# Substitutions in a minibinder against a carboxymuconolactone decarboxylase family protein

This site poses a problem of mixed chemistry: small nonpolar side chains and exposed backbone lie among arginines, lysines and carboxylates. A binder must cover the former without stranding the charges. The target is a carboxymuconolactone decarboxylase family protein from Rhodobacterales, and the binder is a helical miniprotein of 93 residues.

Target sequence: MSPAYADNLGRGRDVSERVMPGLEAALAARYDAWLPGFSEWQIGTVYGGVYGRDGADLKTRQIATVAALAVLGDAVRPQMKIHVKAALDLGISPREICEIVMQMALYGGFPAAINALNATLEVFEAEGLEP

Starting binder: GKLEKLEEKLEELYEDYIDMLKVFPEAFVKGLKFVPYYVQSVAESSDESDEELEKIRKDTYKAVPKTFKRNLKDAYDFYVDSVKEAIEDYLNS

Predicted complex (target, then binder):
């Protein structure tokens, strides 16, 4: 049993259930039969090893994630939508999410930012949010 | 002293455990609400048939209670094991 990875997994489960509840269950149900250990590895690595570090809080990390996905463009639209949902669940306002996504036009171009904004608005509609 | 440090550690461990007992049941409910978002994500990123999407939905709904149950068990074991370590450290100091 690797001490460092085992520590990351426990932290990862705590953090991921705060940031994106249900993600490990979904990854396990879909991938673990073909890739034994995949859900644990991803939860431990992403949420334990990176998100769980004490140098930035979870809201800041989730904003940075949304920004990065907005720059990557429409190819990551499903991941963008899931992370916008996670940002809302952490209490980041719809207005702040829109401002961050629009800001990414400066670095990824307006077409990518508009696509990300449209993906964002789809999540807002699904959540019953109004301006 | 050493005893005061043990008592502070034990209180910290208790508070962490109580926090996990609040977080995990909330995550269980939110995880069930997450399933439709996940299935939508799969539908948008693949060419799965309606029948395949329904199987994914069913399998994911089954997995959420399973991970919740495991998380509660692990929180309990971590708490008990951490208390044992704190006591051993105190006794060996």
């Amino acid at each position: 049993m690797s001490p460092a990875y085992a520590d990351n997994l426990g932290r990862g489960r705590d953090v991921s259930e705060r940031v994106m509840p249900g993600l490990e269950a979904a990854l396990a149900a879909r991938y673990d039969a073909w890739l034994p250990g995949f859900s644990e590895w991803q939860i431990g690595t992403v949420y334990g090893g990176v998100y769980g570090r004490d140098g930035a809080d979870l809201k800041t990390r989730q904003i940075a994630t949304v920004a990065a996905l907005a720059v990557l463009g429409d190819a990551v639209r499903p991941q963008m939508k899931i992370h916008v949902k996670a940002a809302l669940d952490l209490g980041i306002s719809p207005r702040e999410i829109c401002e961050i996504v629009m800001q990414m036009a400066l670095y990824g171009g307006f077409p990518a930012a508009i696509n990300a904004l449209n993906a964002t608005l789809e999540v807002f509609e699904a959540e019953g949010l109004e301006p | 002293g050493k005893l005061e440090k043990l008592e502070e550690k034990l209180e910290e461990l208790y508070e962490d455990y109580i926090d996990m007992l609040k977080v995990f049941p909330e995550a269980f409910v939110k995880g069930l609400k997450f399933v439709p978002y996940y299935v939508q994500s799969v539908a948008e990123s693949s060419d799965e048939s309606d029948e395949e999407l329904e199987k994914i939905r069913k399998d994911t709904y089954k997995a959420v209670p399973k991970t919740f149950k495991r998380n509660l068990k692990d929180a309990y074991d971590f708490y008990v094991d951490s208390v044992k370590e704190a006591i051993e450290d105190y006794l060996n100091s």

All structures, and all judgments of whether binding rises, falls or holds, come from computation rather than measurement. Each variant is compared with the parent sequence, the best design up to that point. Substituted residues are always the binder's.

## Ala27 to His

Computed binding goes down with Ala27 to His. The alanine, in the first helix, rests on target Glu17 and Pro21. Histidine hydrogen-bonds to the Glu17 backbone and trades Pro21 for Arg18, but binder Asp19 and Val23 lose target Arg18, and binder Phe24 loses target Asp14. The ring may push this stretch of helix away.

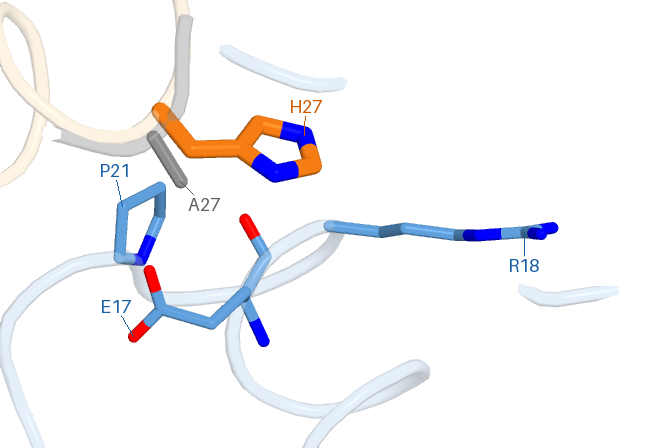
Ala27 to His beside target Glu17, Arg18 and Pro21, with the old side chain gray, the new one orange and target residues blue. The close-ups each come from a single predicted structure, whose polar contacts are dashed; a bond that most other predictions lack is treated as absent in the text.

## Gly31 to Ser and Val64 to Leu

Together, Gly31 to Ser and Val64 to Leu make predicted binding stronger. Serine settles against target Pro21, which glycine only grazed, while leucine, in the second helix, touches target Ala25 more lightly than valine did. Binder Phe34 also gains Pro21. Better coverage of the proline may help, though the substitutions cannot be separated. Both are carried forward.

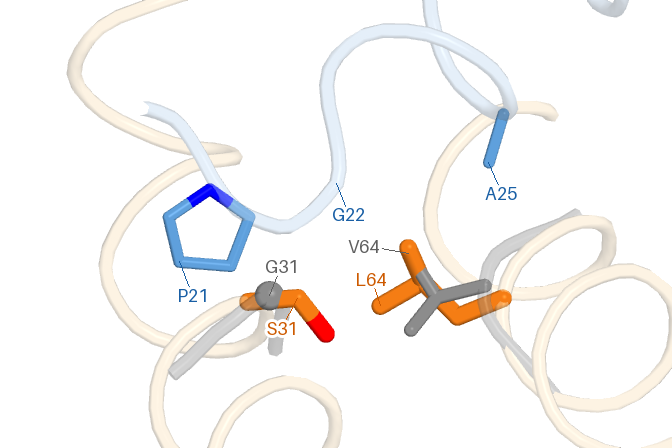
Gly31 to Ser and Val64 to Leu, with target Pro21, Gly22 and Ala25.

## Phe34 to Ile, Glu44 to Val and Ser45 to Ile

Predicted binding is about the same after Phe34 to Ile, Glu44 to Val and Ser45 to Ile. Phe34 covered the target loop from Met20 to Leu23; isoleucine keeps Pro21 and adds Lys85. Val44 gives up a salt bridge to target Lys81 but removes a like charge near Glu122, changes that may cancel. Ile45 finds no lasting partner. The parent sequence stays.

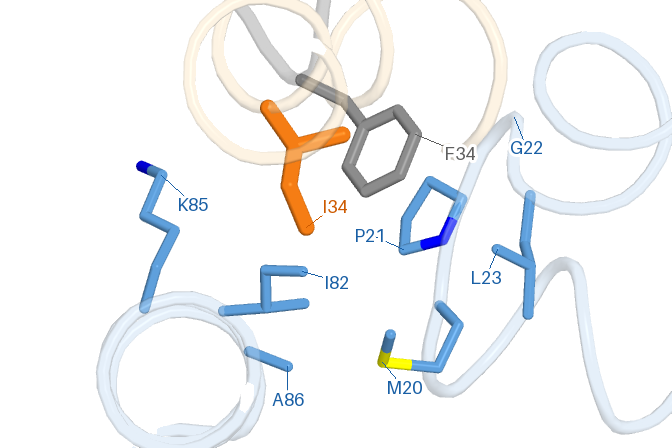
Phe34 to Ile, with target Met20, Pro21, Leu23 and Lys85.

## Thr60 to Ile

Thr60 to Ile sends computed binding up. Both side chains meet target Ala26 from the second helix, but replacing a hydroxyl with hydrocarbon plausibly suits that methyl group better. Binder Phe34 also moves toward target Lys85 and Ala86, and binder Lys30 forms a salt bridge with target Asp89. Ile60 joins the parent sequence.

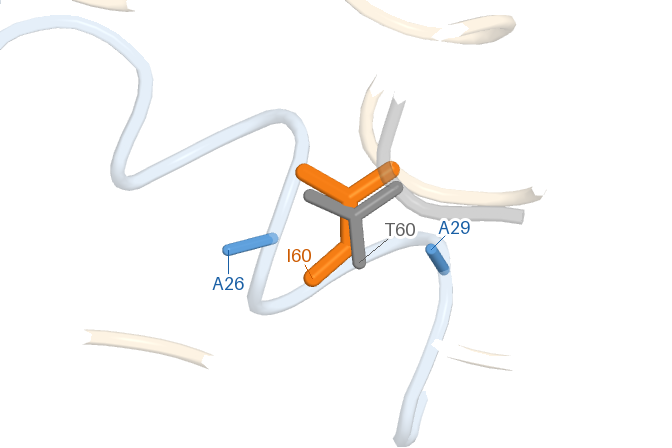
Thr60 to Ile, with target Ala26 and Ala29.

## Ile60 to Thr and Asn71 to Tyr

With Ile60 to Thr and Asn71 to Tyr, predicted binding is weaker. Where asparagine made only glancing contact, tyrosine lies against target Arg13 and Glu17 and hydrogen-bonds to Glu24. Thr60 still meets target Ala26, but binder Lys30 loses its salt bridge. Undoing the earlier gain at position 60 could explain the decline, so tyrosine's own effect is unclear.

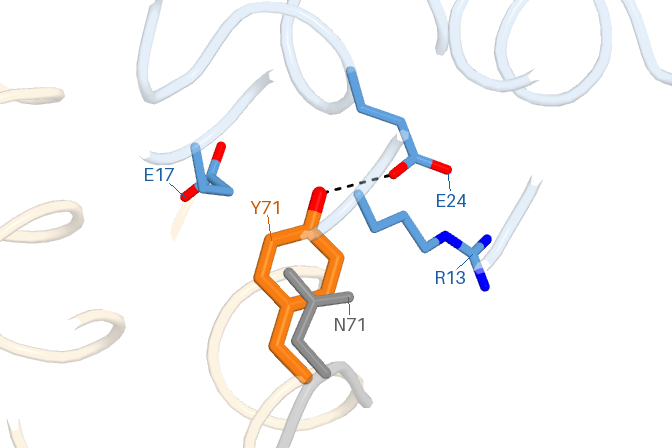
Asn71 to Tyr, with target Arg13, Glu17 and Glu24.

## Ser41 to Glu, Glu48 to Tyr and Asn71 to Tyr

Computed binding falls sharply with Ser41 to Glu, Glu48 to Tyr and Asn71 to Tyr. In the parent sequence, Ser41 and Asn71 only skim the target, while Glu48, in a loop, forms a salt bridge with target Arg30. The variant yields no reliable model of the complex, so contacts cannot identify the cause.

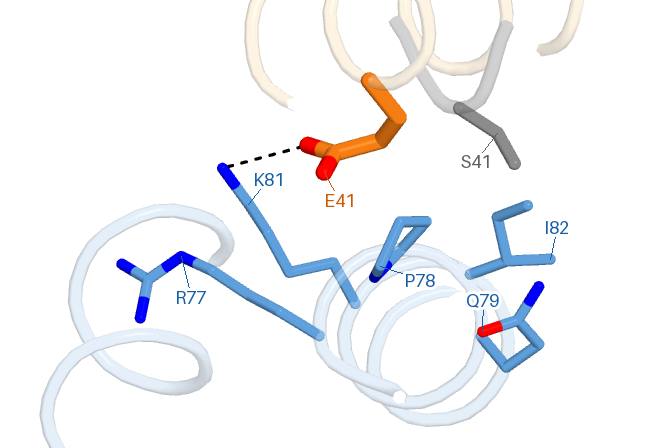
Ser41 to Glu, with target Pro78, Gln79 and Ile82.

## Ser31 to Gly and Phe78 to Asn

Ser31 to Gly with Phe78 to Asn leaves predicted binding essentially unchanged. Glycine loosens the contact with target Pro21. Asparagine replaces the ring's packing on target Ala4 and Tyr5 with a hydrogen bond to the Ala4 backbone. Neither original side chain seems essential, but the parent sequence keeps both.

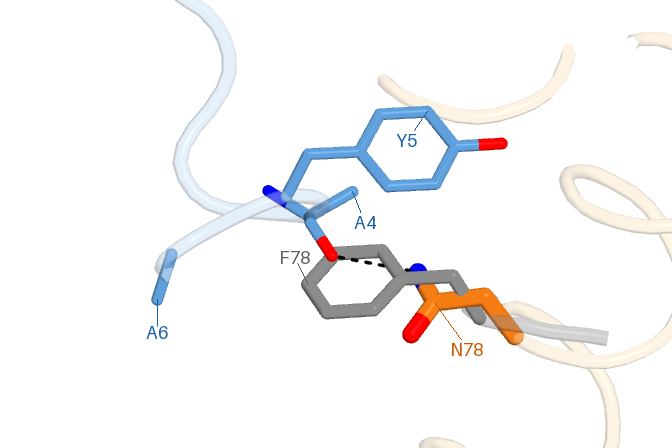
Phe78 to Asn, with target Ala4, Tyr5 and Ala6.

## Tyr38 to Phe and Phe78 to Ser

Computed binding holds level under Tyr38 to Phe and Phe78 to Ser. Without the hydroxyl, residue 38 loses its hydrogen bonds to the backbone of target Met20 and Pro21 and lies against Ala26, Leu27 and Arg30. Ser78 makes no persistent contact, again suggesting a dispensable position. Neither is kept.

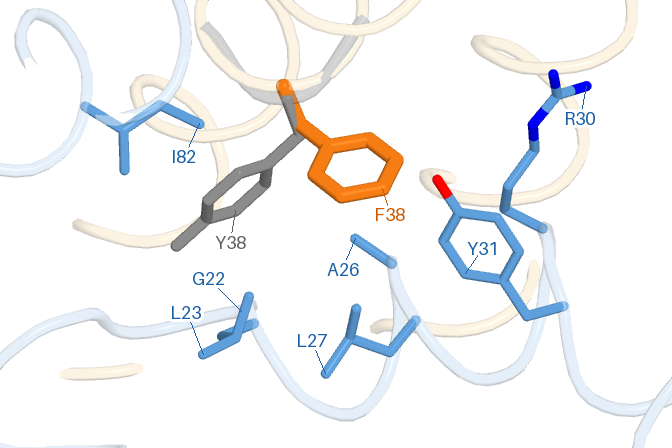
Tyr38 to Phe, with target Leu23, Ala26, Leu27 and Arg30.

## Ala27 to Asn, Tyr38 to Phe and Phe78 to Asn

Predicted binding weakens when Ala27 to Asn accompanies Tyr38 to Phe and Phe78 to Asn. Phe38 shifts as before, and Asn78 leaves the target. Asn27 hydrogen-bonds to the target Glu17 backbone, yet the neighboring contacts with target Arg18 and Asp14 disappear, as they did with histidine. That recurrence makes position 27 the likeliest cause.

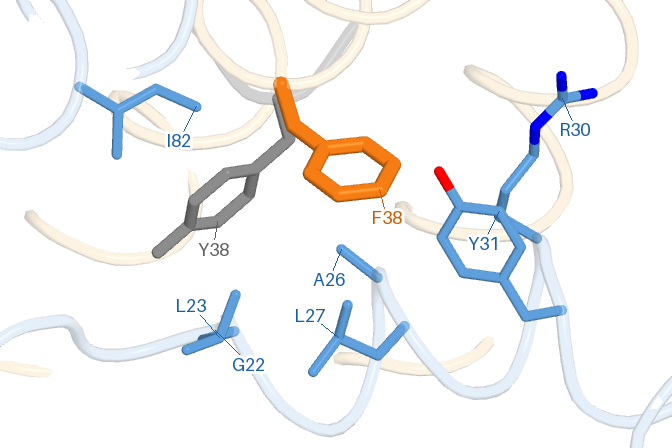
Tyr38 to Phe, with target Gly22, Ala26, Leu27 and Arg30.

## Tyr38 to Phe

Alone, Tyr38 to Phe has no appreciable effect on computed binding. Packing against target Leu27 and Arg30 may compensate for the lost backbone hydrogen bonds. The result strengthens the case against Asn27, and tyrosine remains in the parent sequence.

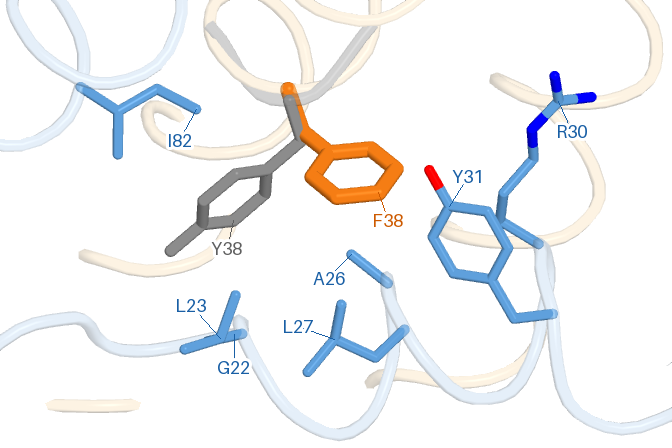
Tyr38 to Phe, with target Leu23, Ala26, Leu27 and Ile82.

## Ala27 to Ile

Ala27 to Ile makes predicted binding much weaker. Isoleucine touches target Glu17 as alanine did, but binder Asp19, Val23 and Phe24 again lose their hold on target Arg18 and Asp14. Aromatic, polar and aliphatic replacements share this pattern, which points to size as the problem.

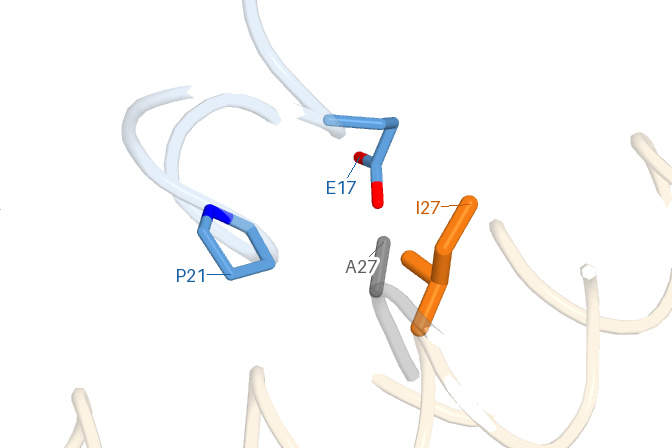
Ala27 to Ile, with target Glu17 and Pro21.

## Phe78 to Trp

Computed binding stays about the same with Phe78 to Trp. The indole retains packing on target Ala4 and Tyr5 and adds a hydrogen bond to the Ala4 backbone. This terminal loop seems to tolerate varied partners without rewarding extra contact. Phe78 stays.

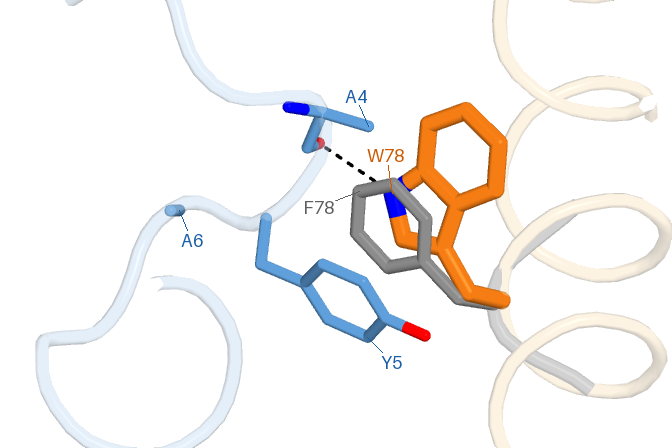
Phe78 to Trp, with target Ala4, Tyr5 and Ala6.

## Glu15 to Met, Ile56 to Leu and Ile60 to Leu

The combination of Glu15 to Met, Ile56 to Leu and Ile60 to Leu lowers computed binding. Position 15 stays clear of the target. Leu56 loses isoleucine's contact with target Arg30 and only brushes Ala29, while Leu60 still meets Ala26. Binder Lys30 loses its salt bridge. Side-chain branching may matter here, although no substitution is isolated.

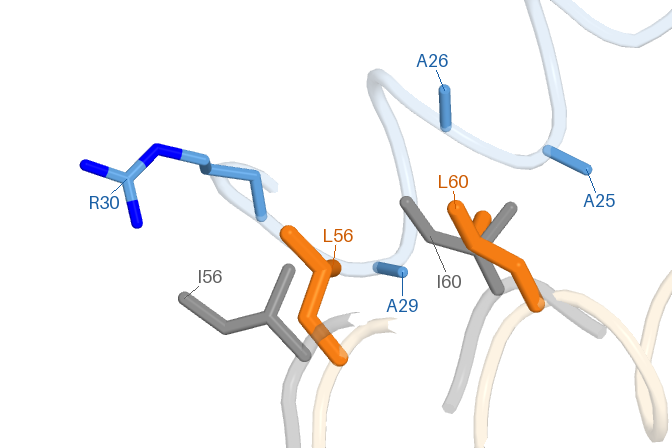
Ile60 to Leu and Ile56 to Leu, with target Ala26, Ala29 and Arg30.

## Phe34 to Trp, Ser46 to Thr and Glu48 to Tyr

Predicted binding is stronger with Phe34 to Trp, Ser46 to Thr and Glu48 to Tyr. Tryptophan keeps target Pro21, Lys85 and Ala86, adds Met20, and hydrogen-bonds to Asp89 as binder Lys30 releases it. An indole offers both a broad nonpolar face and a donor for that carboxylate. Tyr48 packs against target Arg30, replacing the salt bridge with a hydrogen bond; Thr46, like serine, hardly reaches it. The gain belongs to the set, which is carried forward.

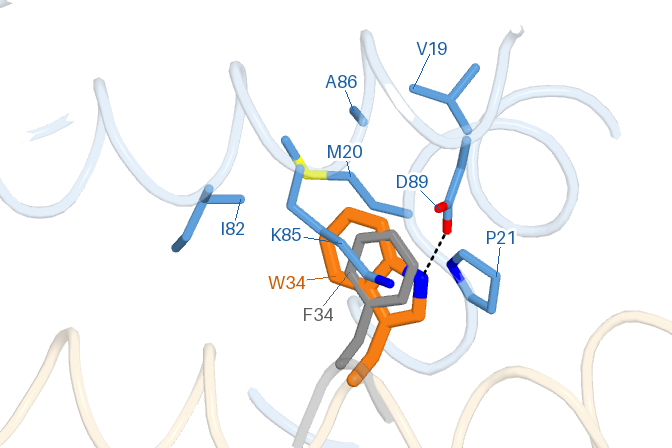
Phe34 to Trp, with target Met20, Pro21, Lys85, Ala86 and Asp89.

## Ser41 to Glu and Phe78 to Asn

Ser41 to Glu and Phe78 to Asn preserve computed binding. Glutamate extends beyond serine's reach to lie on target Pro78 and Ile82 and hydrogen-bond to Gln79, while Asn78 abandons the target's terminal loop. Glu41 and Tyr48 are thus tolerated together here, casting suspicion on Tyr71 in the earlier sharp decline, though the backgrounds differ. The parent sequence is retained.

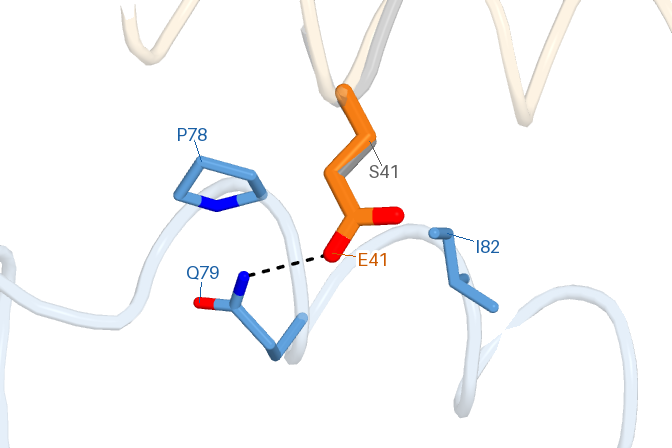
Ser41 to Glu, with target Pro78, Gln79 and Ile82.

## Asp16 to Glu and Phe24 to Tyr

Predicted binding changes little with Asp16 to Glu and Phe24 to Tyr. Position 16 loses a marginal contact with target Ala4. Tyr24 keeps target Glu17 and exchanges packing on Arg13 for a hydrogen bond to Tyr5, apparently an even trade. Neither is adopted.

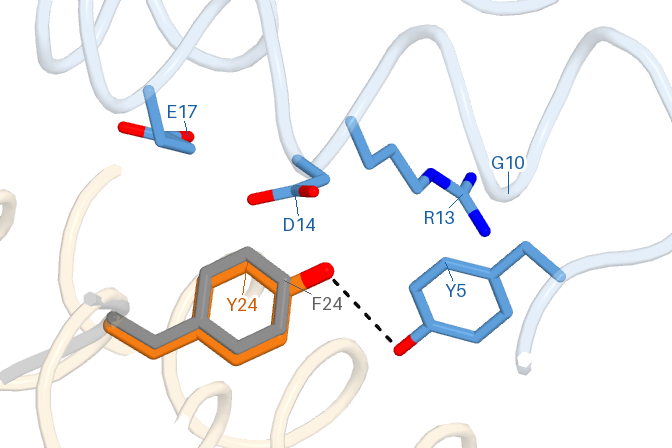
Phe24 to Tyr, with target Tyr5, Arg13 and Glu17.

## What the predictions favor

The best design carries Ser31, Trp34, Thr46, Tyr48, Ile60 and Leu64. Its modelled interface is confident, and its predicted binding is far stronger than that of the starting binder.

Final binder: GKLEKLEEKLEELYEDYIDMLKVFPEAFVKSLKWVPYYVQSVAESTDYSDEELEKIRKDIYKALPKTFKRNLKDAYDFYVDSVKEAIEDYLNS

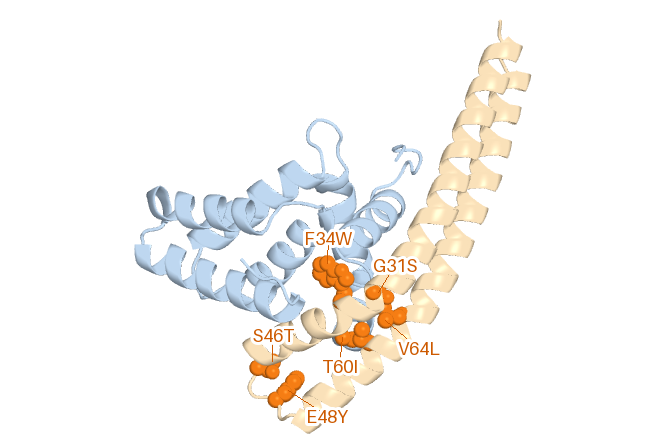
The final complex, with the target pale blue, the binder pale orange and side chains that differ from the start as orange spheres.

The predictions favor close nonpolar coverage of the target from Met20 to Ala26, with polar partners for the surrounding charges. Binder position 60 prefers isoleucine to threonine against target Ala26, the only gain traced to a single substitution. Trp34, spanning target Pro21 and Asp89, and Tyr48, against target Arg30, are favored as part of a set. Position 38 accepts tyrosine or phenylalanine, and position 78 is permissive. Binder Tyr37 and salt bridges from binder Asp19 and Arg70 to target Arg18 and Glu24 persist from the start, though they are untested.

Above all, the predictions favor keeping binder position 27 as small as alanine, and they give reason for caution with Tyr71 and with paired leucines at 56 and 60. An added hydrogen bond is a poor bargain when the side chain making it dislodges neighboring contacts.